# Substitutions in a nanobody against a pyridoxamine 5'-phosphate oxidase family protein

The starting design was a 112-residue nanobody (VHH), modelled against a pyridoxamine 5'-phosphate oxidase family protein from an Anaerolineales bacterium.

Target sequence: MSTQTIPAKAPARLLQERNIWLATNRPDGRPHLTPIWFIWQEDKIFICMKPDSVKARNLAANNAVALSLEDGSDVVICEGTAEYVAPPWSPALMAAFKAKYNWQIDEDKDYGHVMAITPQKWLSWGPA

Starting nanobody: EVQLVESGGGLVQAGGSLRLSCVASGITLGDGYTAWYRQPPGNERDWVATIIKYLEYYADSVKGRFTVSRDNAKNTLYLQMNSLEPEDTATYYCWDYSEKIWGQGTLVTVSS

Predicted structure:
Amino acid sequence: MSTQTIPAKAPARLLQERNIWLATNRPDGRPHLTPIWFIWQEDKIFICMKPDSVKARNLAANNAVALSLEDGSDVVICEGTAEYVAPPWSPALMAAFKAKYNWQIDEDKDYGHVMAITPQKWLSWGPA
Amino acid sequence: EVQLVESGGGLVQAGGSLRLSCVASGITLGDGYTAWYRQPPGNERDWVATIIKYLEYYADSVKGRFTVSRDNAKNTLYLQMNSLEPEDTATYYCWDYSEKIWGQGTLVTVSS
């Protein structure tokens, strides 16, 4: 089922599940797919990545994304757009990354490229 | 001592252009993560533009008018500001992510 409104099951799963698969577009149009850590907060999906990663380059050129939780039978997919989030990041966001992944993103010299994904369309099906 | 020093600010009429410089010493900027912020009079510091490697990001209010760049031979970050508006009046700061340091700022005043 495709909706602009978040499926009822998605918020709890987005808070609990540790990995989400991120699809991005390479400049030549070839797809890229990789798992990533994420925070569901303020109706957005936040990710933090290395600046020189393939996904960072892809998102700078084309900010359209698709995201899927891992369960292929109980499906939650999100389509949306990514936007750069400049530091300083909110205390709530930093606390969420610390709580979920034991990760202090503001102290990580290799990762510091934060993007906020605004969902525009949800696809969901499978057991309730 | 790690230091960032901004220069190039001044008084300019609306529609004009300025180029700001941020010279780094004690660190090599390289292709690292550096940015420009600005603080309008009586307001909080706002993000303007970021350069990370060769990726560039701009605040919506400056997109299409401002360009961030870096000259590694001079260890200098630049901000080219075109089509300036009175709302661009602020003290402009450069910032380095790795060292978490700010420059001292350079004042830009755009008159109508």

Numbering runs sequentially along each chain, without an antibody scheme. All structures and binding outcomes here were predictions, with no experimental measurement behind them.

The binder's CDR2 lay across target Pro51, Asp52, His113 and a helix bearing Ala56, Arg57 and Ala60. Binder Tyr33, Trp47, Thr50 and Tyr57 gathered around Tyr84 on a target strand. CDR3 reached target Pro87, Trp89 and the stretch from Ile105 to Gly112. Each candidate carried substitutions in the binder and was compared with the parent, the best design up to that point.

## Y57P and S98P

Tyr57 in CDR2 lay against target Tyr84 and His113, hydrogen-bonding to the latter, while Ser98 in CDR3 grazed target Lys109. With both changed to proline, predicted affinity fell sharply. Pro57 kept only Tyr84, Pro98 still grazed Lys109, and binder Tyr33 lost its hold on Tyr84. Lost ring contacts or a constrained backbone could have been responsible.

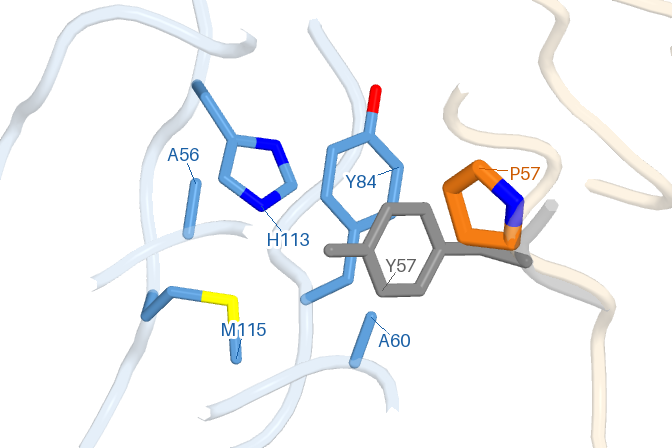
Y57P beside target Tyr84 and His113, with the old side chain gray, the new one orange and target residues blue. Here and below, any dashes link polar atoms that lie close in one sampled model; the text goes by what most predictions agree on, which may be fewer bonds.

## Y57D

Tyr57, which bridged target Tyr84 and His113, became aspartate. By the model's reckoning, this was a far weaker binder than the parent. Asp57 hardly reached Tyr84 and missed His113, suggesting that a short, charged group could not replace the ring.

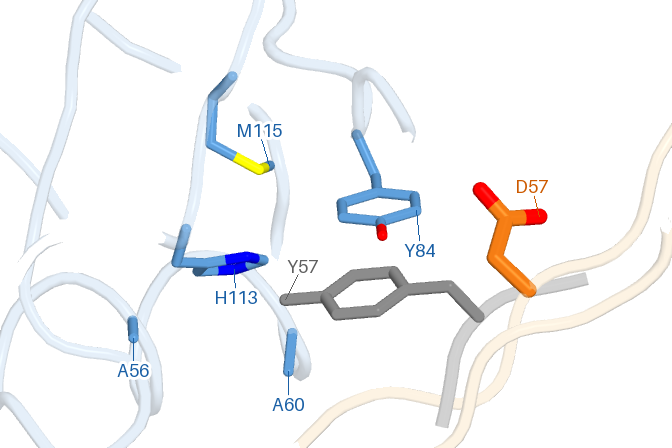
Y57D near target Tyr84, His113 and Met115.

## I52F

Ile52 in CDR2 rested on target Pro51 and His113. The I52F substitution compromised predicted affinity. Phe52 retained only Pro51, and binder Leu55 left target Ala56, perhaps because the rigid ring fitted poorly.

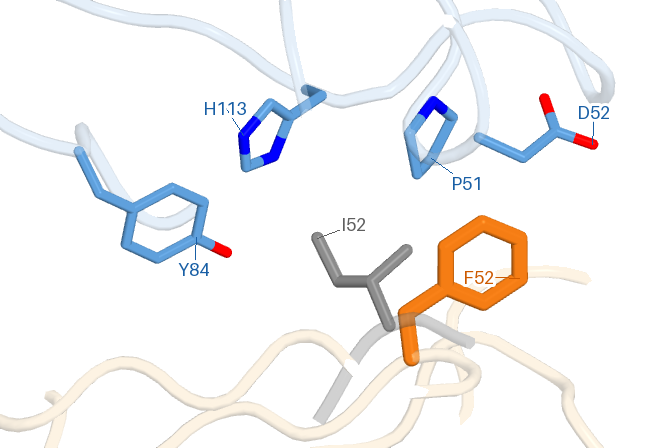
I52F near target Pro51 and His113.

## Y33W and W95N

Tyr33 in CDR1 contacted target Tyr84, Pro87 and Gly112, hydrogen-bonding to Tyr84 and the Gly112 backbone. Trp95 in CDR3 leaned on Pro87. In silico, the double variant's affinity was about on par with the parent's, and the parent was kept.

Trp33 preserved the Tyr84 bond and reached target Trp89, while Asn95 made no lasting contact. Binder Thr50 and Tyr97 lost hydrogen bonds, though Tyr97 picked up Pro87. Gains and losses may have cancelled.

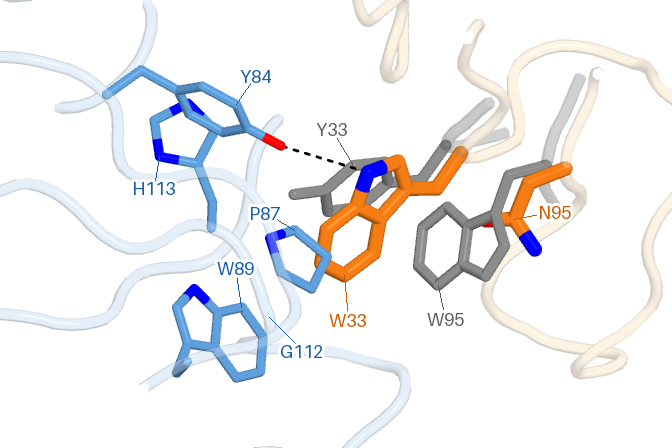
Y33W and W95N near target Tyr84, Pro87, Trp89 and Gly112.

## Y33R

Tyr33, hydrogen-bonded to target Tyr84 and Gly112, became arginine. With this substitution, the binder was expected to bind much worse. No reliable pose emerged, so new contacts could not be read. A flexible, charged chain plausibly suited this largely uncharged patch poorly.

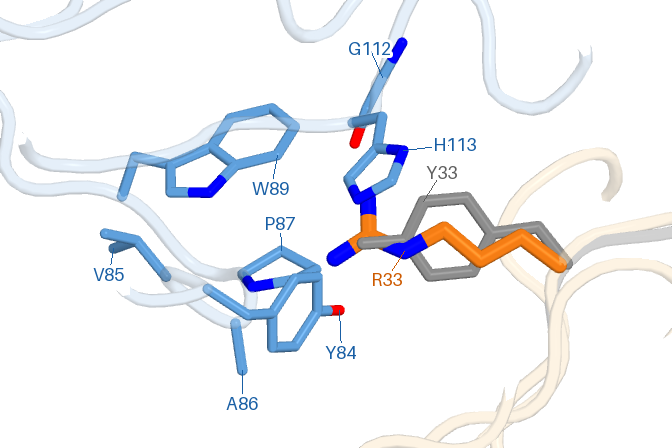
Y33R, laid onto the parent's pose, near target Tyr84, Pro87 and Gly112.

## I52M and Y57Q

Ile52 touched target Pro51 and His113, and Tyr57 touched Tyr84 and His113. Versus the parent, the candidate with methionine and glutamine at these positions was predicted to bind worse. Met52 kept both partners, but Gln57 held only Tyr84. The missing His113 bond was the likelier cause, although this pair could not separate the effects.

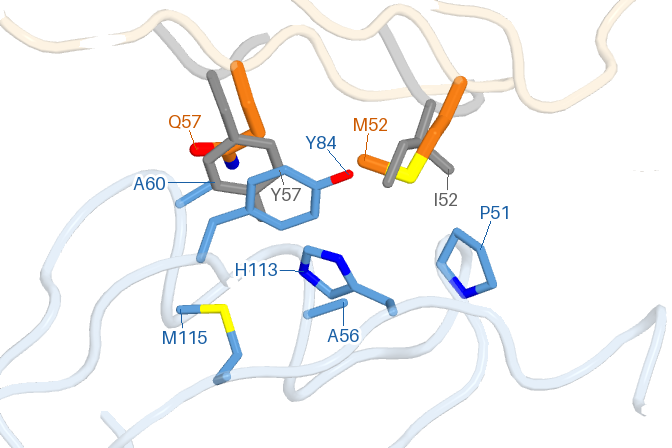
I52M and Y57Q near target Pro51, Tyr84 and His113.

## L55I and S98R

Leu55 in CDR2 sat on target Ala56 and Ala60, and Ser98 only brushed target Lys109. When L55I and S98R were made together, predicted affinity climbed, and this candidate became the parent.

Ile55 lay against target Arg57 and Ala60. Arg98 lay along Lys109 and formed a salt bridge with target Asp110, while binder Tyr97 gained target Tyr111. Either a better fit on the helix or the new charge pair could have helped.

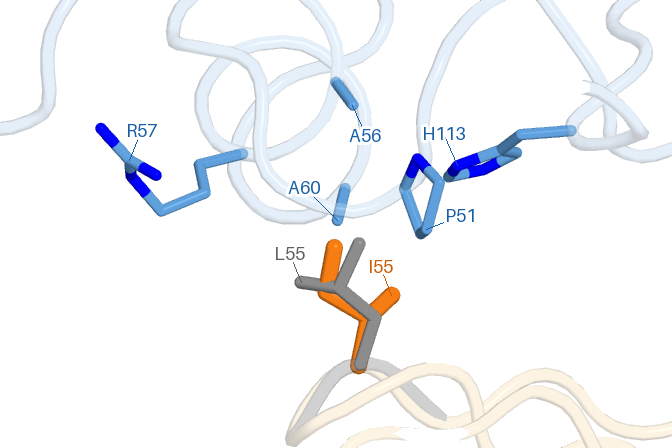
L55I beside target Ala56, Arg57 and Ala60.

## Y57V and E99N

Tyr57 spanned target Tyr84 and His113, whereas Glu99 in CDR3 scarcely met target Lys109. The model rated the double variant a much weaker binder than the parent. Val57 touched only Tyr84, and Asn99 had no steady partner. As with earlier replacements of Tyr57, losing His113 probably mattered.

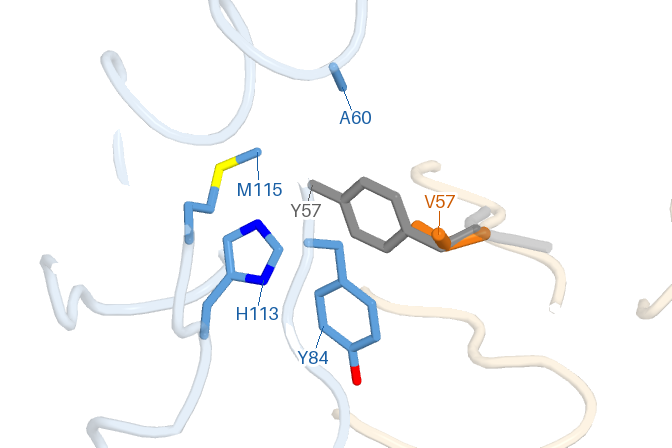
Y57V near target Tyr84 and His113.

## Y33E and Y97W

Tyr33 engaged target Tyr84 and Gly112. Tyr97 in CDR3 nestled among target Trp89, Lys109, Tyr111 and Gly112, hydrogen-bonding to the backbone of Ile105, Asp108 and Tyr111. Together, Y33E and Y97W severely compromised predicted affinity.

Glu33 kept just the Tyr84 hydrogen bond. Trp97 touched target Pro87, Trp89, Asp106 and Gly112 but made none of the backbone bonds, and binder Arg98 lost its salt bridge. Either substitution could have been costly.

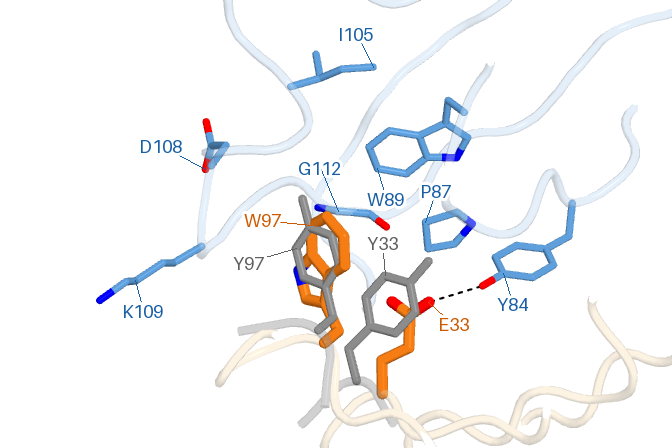
Y33E and Y97W near target Tyr84, Trp89, Asp108 and Gly112.

## I52F with Ile55 and Arg98 in place

Ile52, still on target Pro51 and His113, again became phenylalanine. In silico, affinity declined relative to the parent. Phe52 kept both partners this time, but binder Tyr57 lost its bond to His113 and binder Tyr97 its bond to target Tyr111. The ring may have displaced its neighbours.

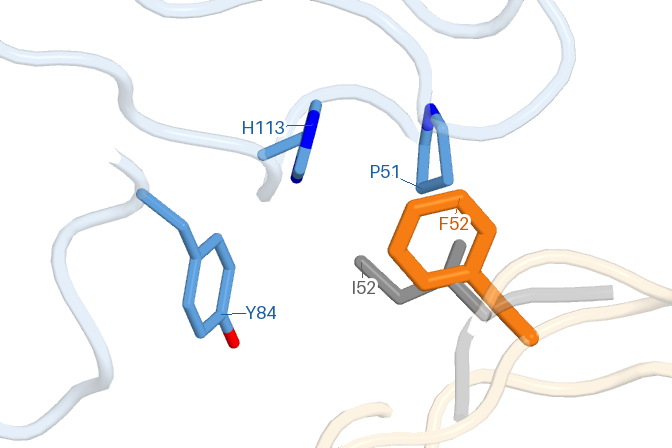
I52F among target Pro51, Tyr84 and His113.

## I52L

Leucine replaced Ile52 against target Pro51 and His113. The resulting candidate was expected to bind worse. Leu52 added contact with target Tyr84 while binder Tyr33 stopped packing there, so moving the branch point may have crowded Tyr33.

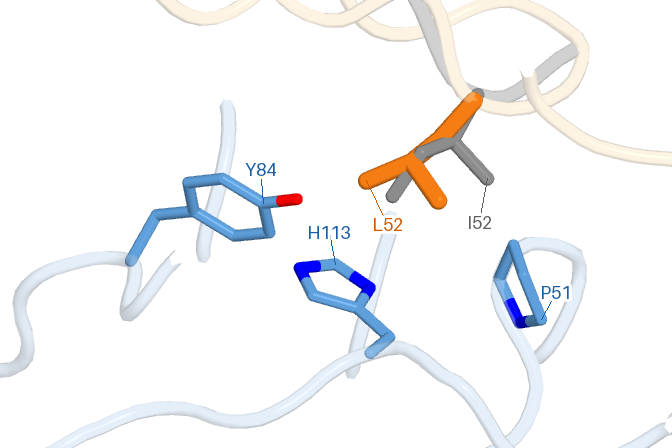
I52L among target Pro51, Tyr84 and His113.

## I55L

Ile55, on target Arg57 and Ala60, reverted to leucine while Arg98 stayed. Versus the parent, I55L bound worse in the model. Leu55 returned to target Ala56 and Ala60. This isolated a benefit of isoleucine, whose shape apparently suited the helix better.

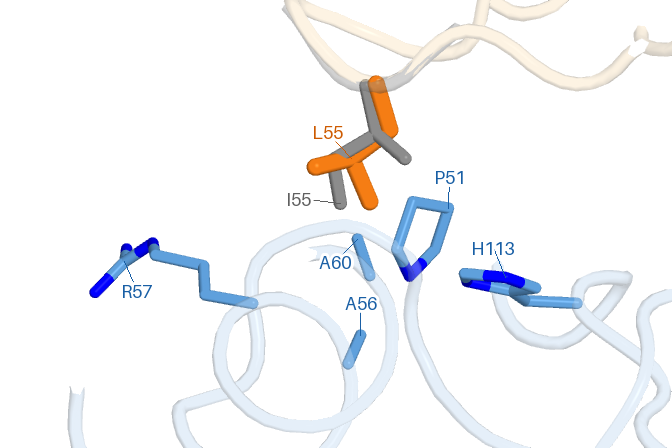
I55L beside target Ala56, Arg57 and Ala60.

## T50S and Y97P

Thr50 in CDR2 touched and hydrogen-bonded to target Tyr84, and Tyr97 gripped the target backbone at Ile105, Asp108 and Tyr111. With T50S and Y97P, predicted affinity dropped steeply. The complex could not be placed with confidence. Proline lacks tyrosine's aromatic ring and hydroxyl, a plausible cause, but Ser50 may have contributed.

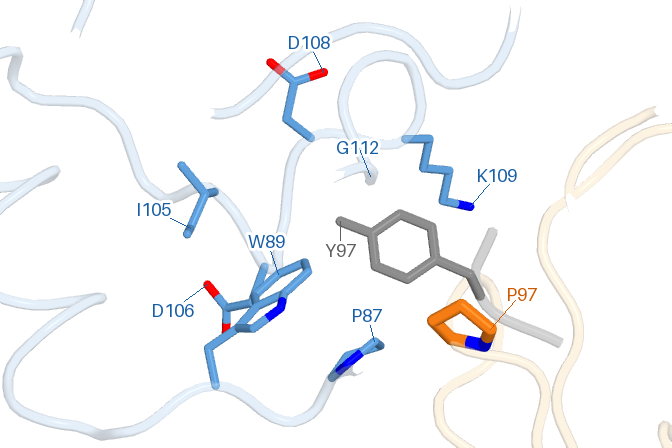
Y97P near target Trp89, Ile105, Asp108 and Lys109.

## I52F and R98K

Ile52 rested on target Pro51 and His113, and Arg98 touched target Lys109 and paired with Asp110. By the model's reckoning, the double variant was a weaker binder than the parent.

Phe52 kept both partners, and Lys98 kept Lys109 without the salt bridge. Binder Tyr57 lost its His113 bond, and binder Tyr33 left target Gly112. Since I52F alone had already hurt, lysine's share was unclear.

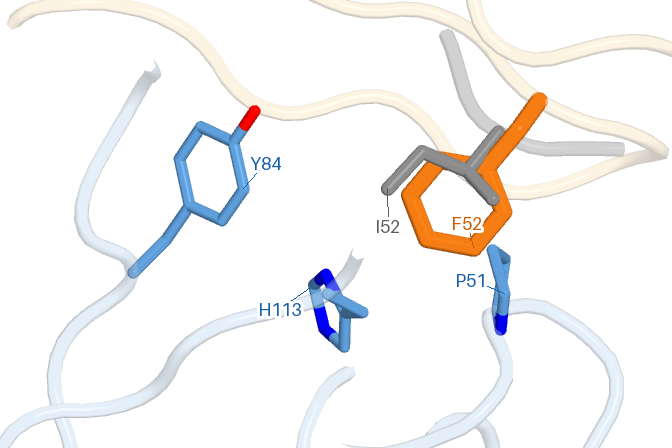
I52F near target Pro51, Tyr84 and His113.

## I52M

Ile52, against target Pro51 and His113, became methionine, this time with Tyr57 intact. The substitution boosted predicted affinity and was carried into the new parent.

Met52 held the same partners, while binder Tyr33 gained Pro51 and binder Tyr57 gained target Ala60. Phe52 had brought those gains too, but at the cost of hydrogen bonds. A flexible, unbranched chain probably filled the space without that disruption.

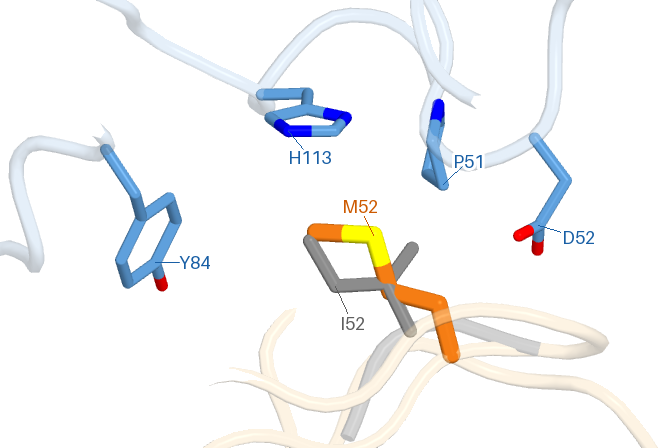
I52M near target Pro51, Asp52 and His113.

## I55Y

Ile55, which now covered target Ala56, Arg57 and Ala60, became tyrosine. In silico, affinity fell far below the parent's. Tyr55 kept those partners and added target His113 and a hydrogen bond to the Pro51 backbone, while binder Tyr33 lost Pro51. The contacts did not explain so large a drop, though the ring may have been too bulky.

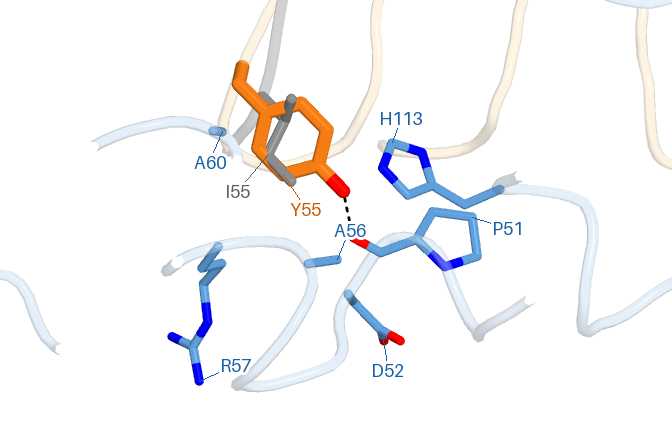
I55Y near target Pro51, Ala56, Arg57, Ala60 and His113.

## I55Y and Y57V

Ile55 lay on the target helix, and Tyr57 contacted target Ala60, Tyr84 and His113. With both substituted, the binder was expected to bind far worse. Tyr55 made the same contacts as it had alone, Val57 kept only Tyr84, and binder Arg98 lost its salt bridge. Shrinking the neighbouring residue evidently did not rescue Tyr55.

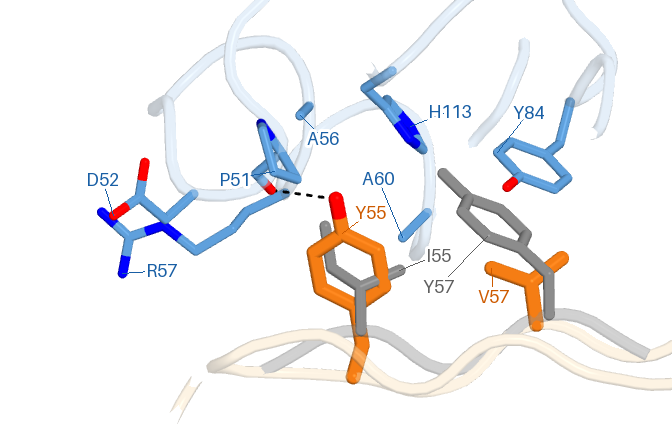
I55Y and Y57V near target Arg57, Ala60, Tyr84 and His113.

## Y33P and Y54H

Tyr33 engaged target Pro51, Tyr84 and Gly112, and Tyr54 in CDR2 leaned on target Arg57. Versus the parent, this pair was predicted to bind much worse. Pro33 only skimmed Pro51, His54 found no stable contact, and the binder's Arg98 salt bridge disappeared. Losing Tyr33's ring and hydrogen bonds probably weighed heavily, though neither substitution was tested alone.

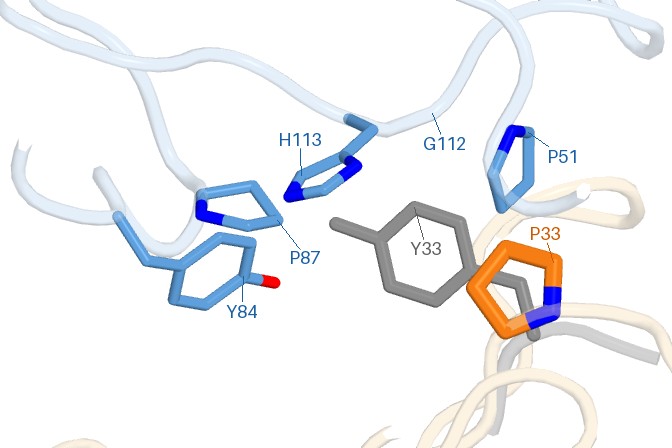
Y33P near target Pro51, Tyr84 and Gly112.

## The final design

The best design carried I52M, L55I and S98R. It was predicted to bind better than the start, with a confidently modelled interface.

Final nanobody: EVQLVESGGGLVQAGGSLRLSCVASGITLGDGYTAWYRQPPGNERDWVATIMKYIEYYADSVKGRFTVSRDNAKNTLYLQMNSLEPEDTATYYCWDYREKIWGQGTLVTVSS

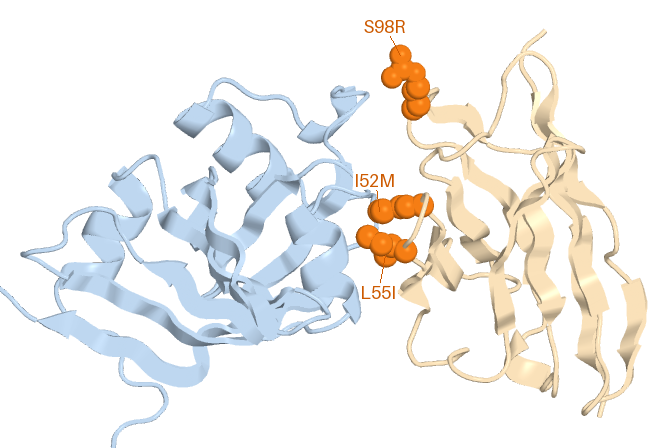
The final complex, with the target pale blue, the binder pale orange and side chains that differ from the start as orange spheres.

## What the target wants

The predictions favored aromatic side chains able to hydrogen-bond at three binder positions: Tyr33 against target Tyr84 and Gly112, Tyr57 against Tyr84 and His113, and Tyr97 along the backbone from Ile105 to Tyr111. Tryptophan at 33 was tolerated alongside W95N, whereas Tyr97 was only ever replaced in pairs.

Between these anchors, shape appeared to count for more than added contact. Flexible methionine was preferred at 52, against target Pro51 and His113, and compact isoleucine at 55, on the helix. Arg98 offered a salt bridge to target Asp110, though its own contribution was never isolated.

The predictions argued against charged residues or proline at 33, smaller residues at 57, phenylalanine or leucine at 52, and tyrosine at 55.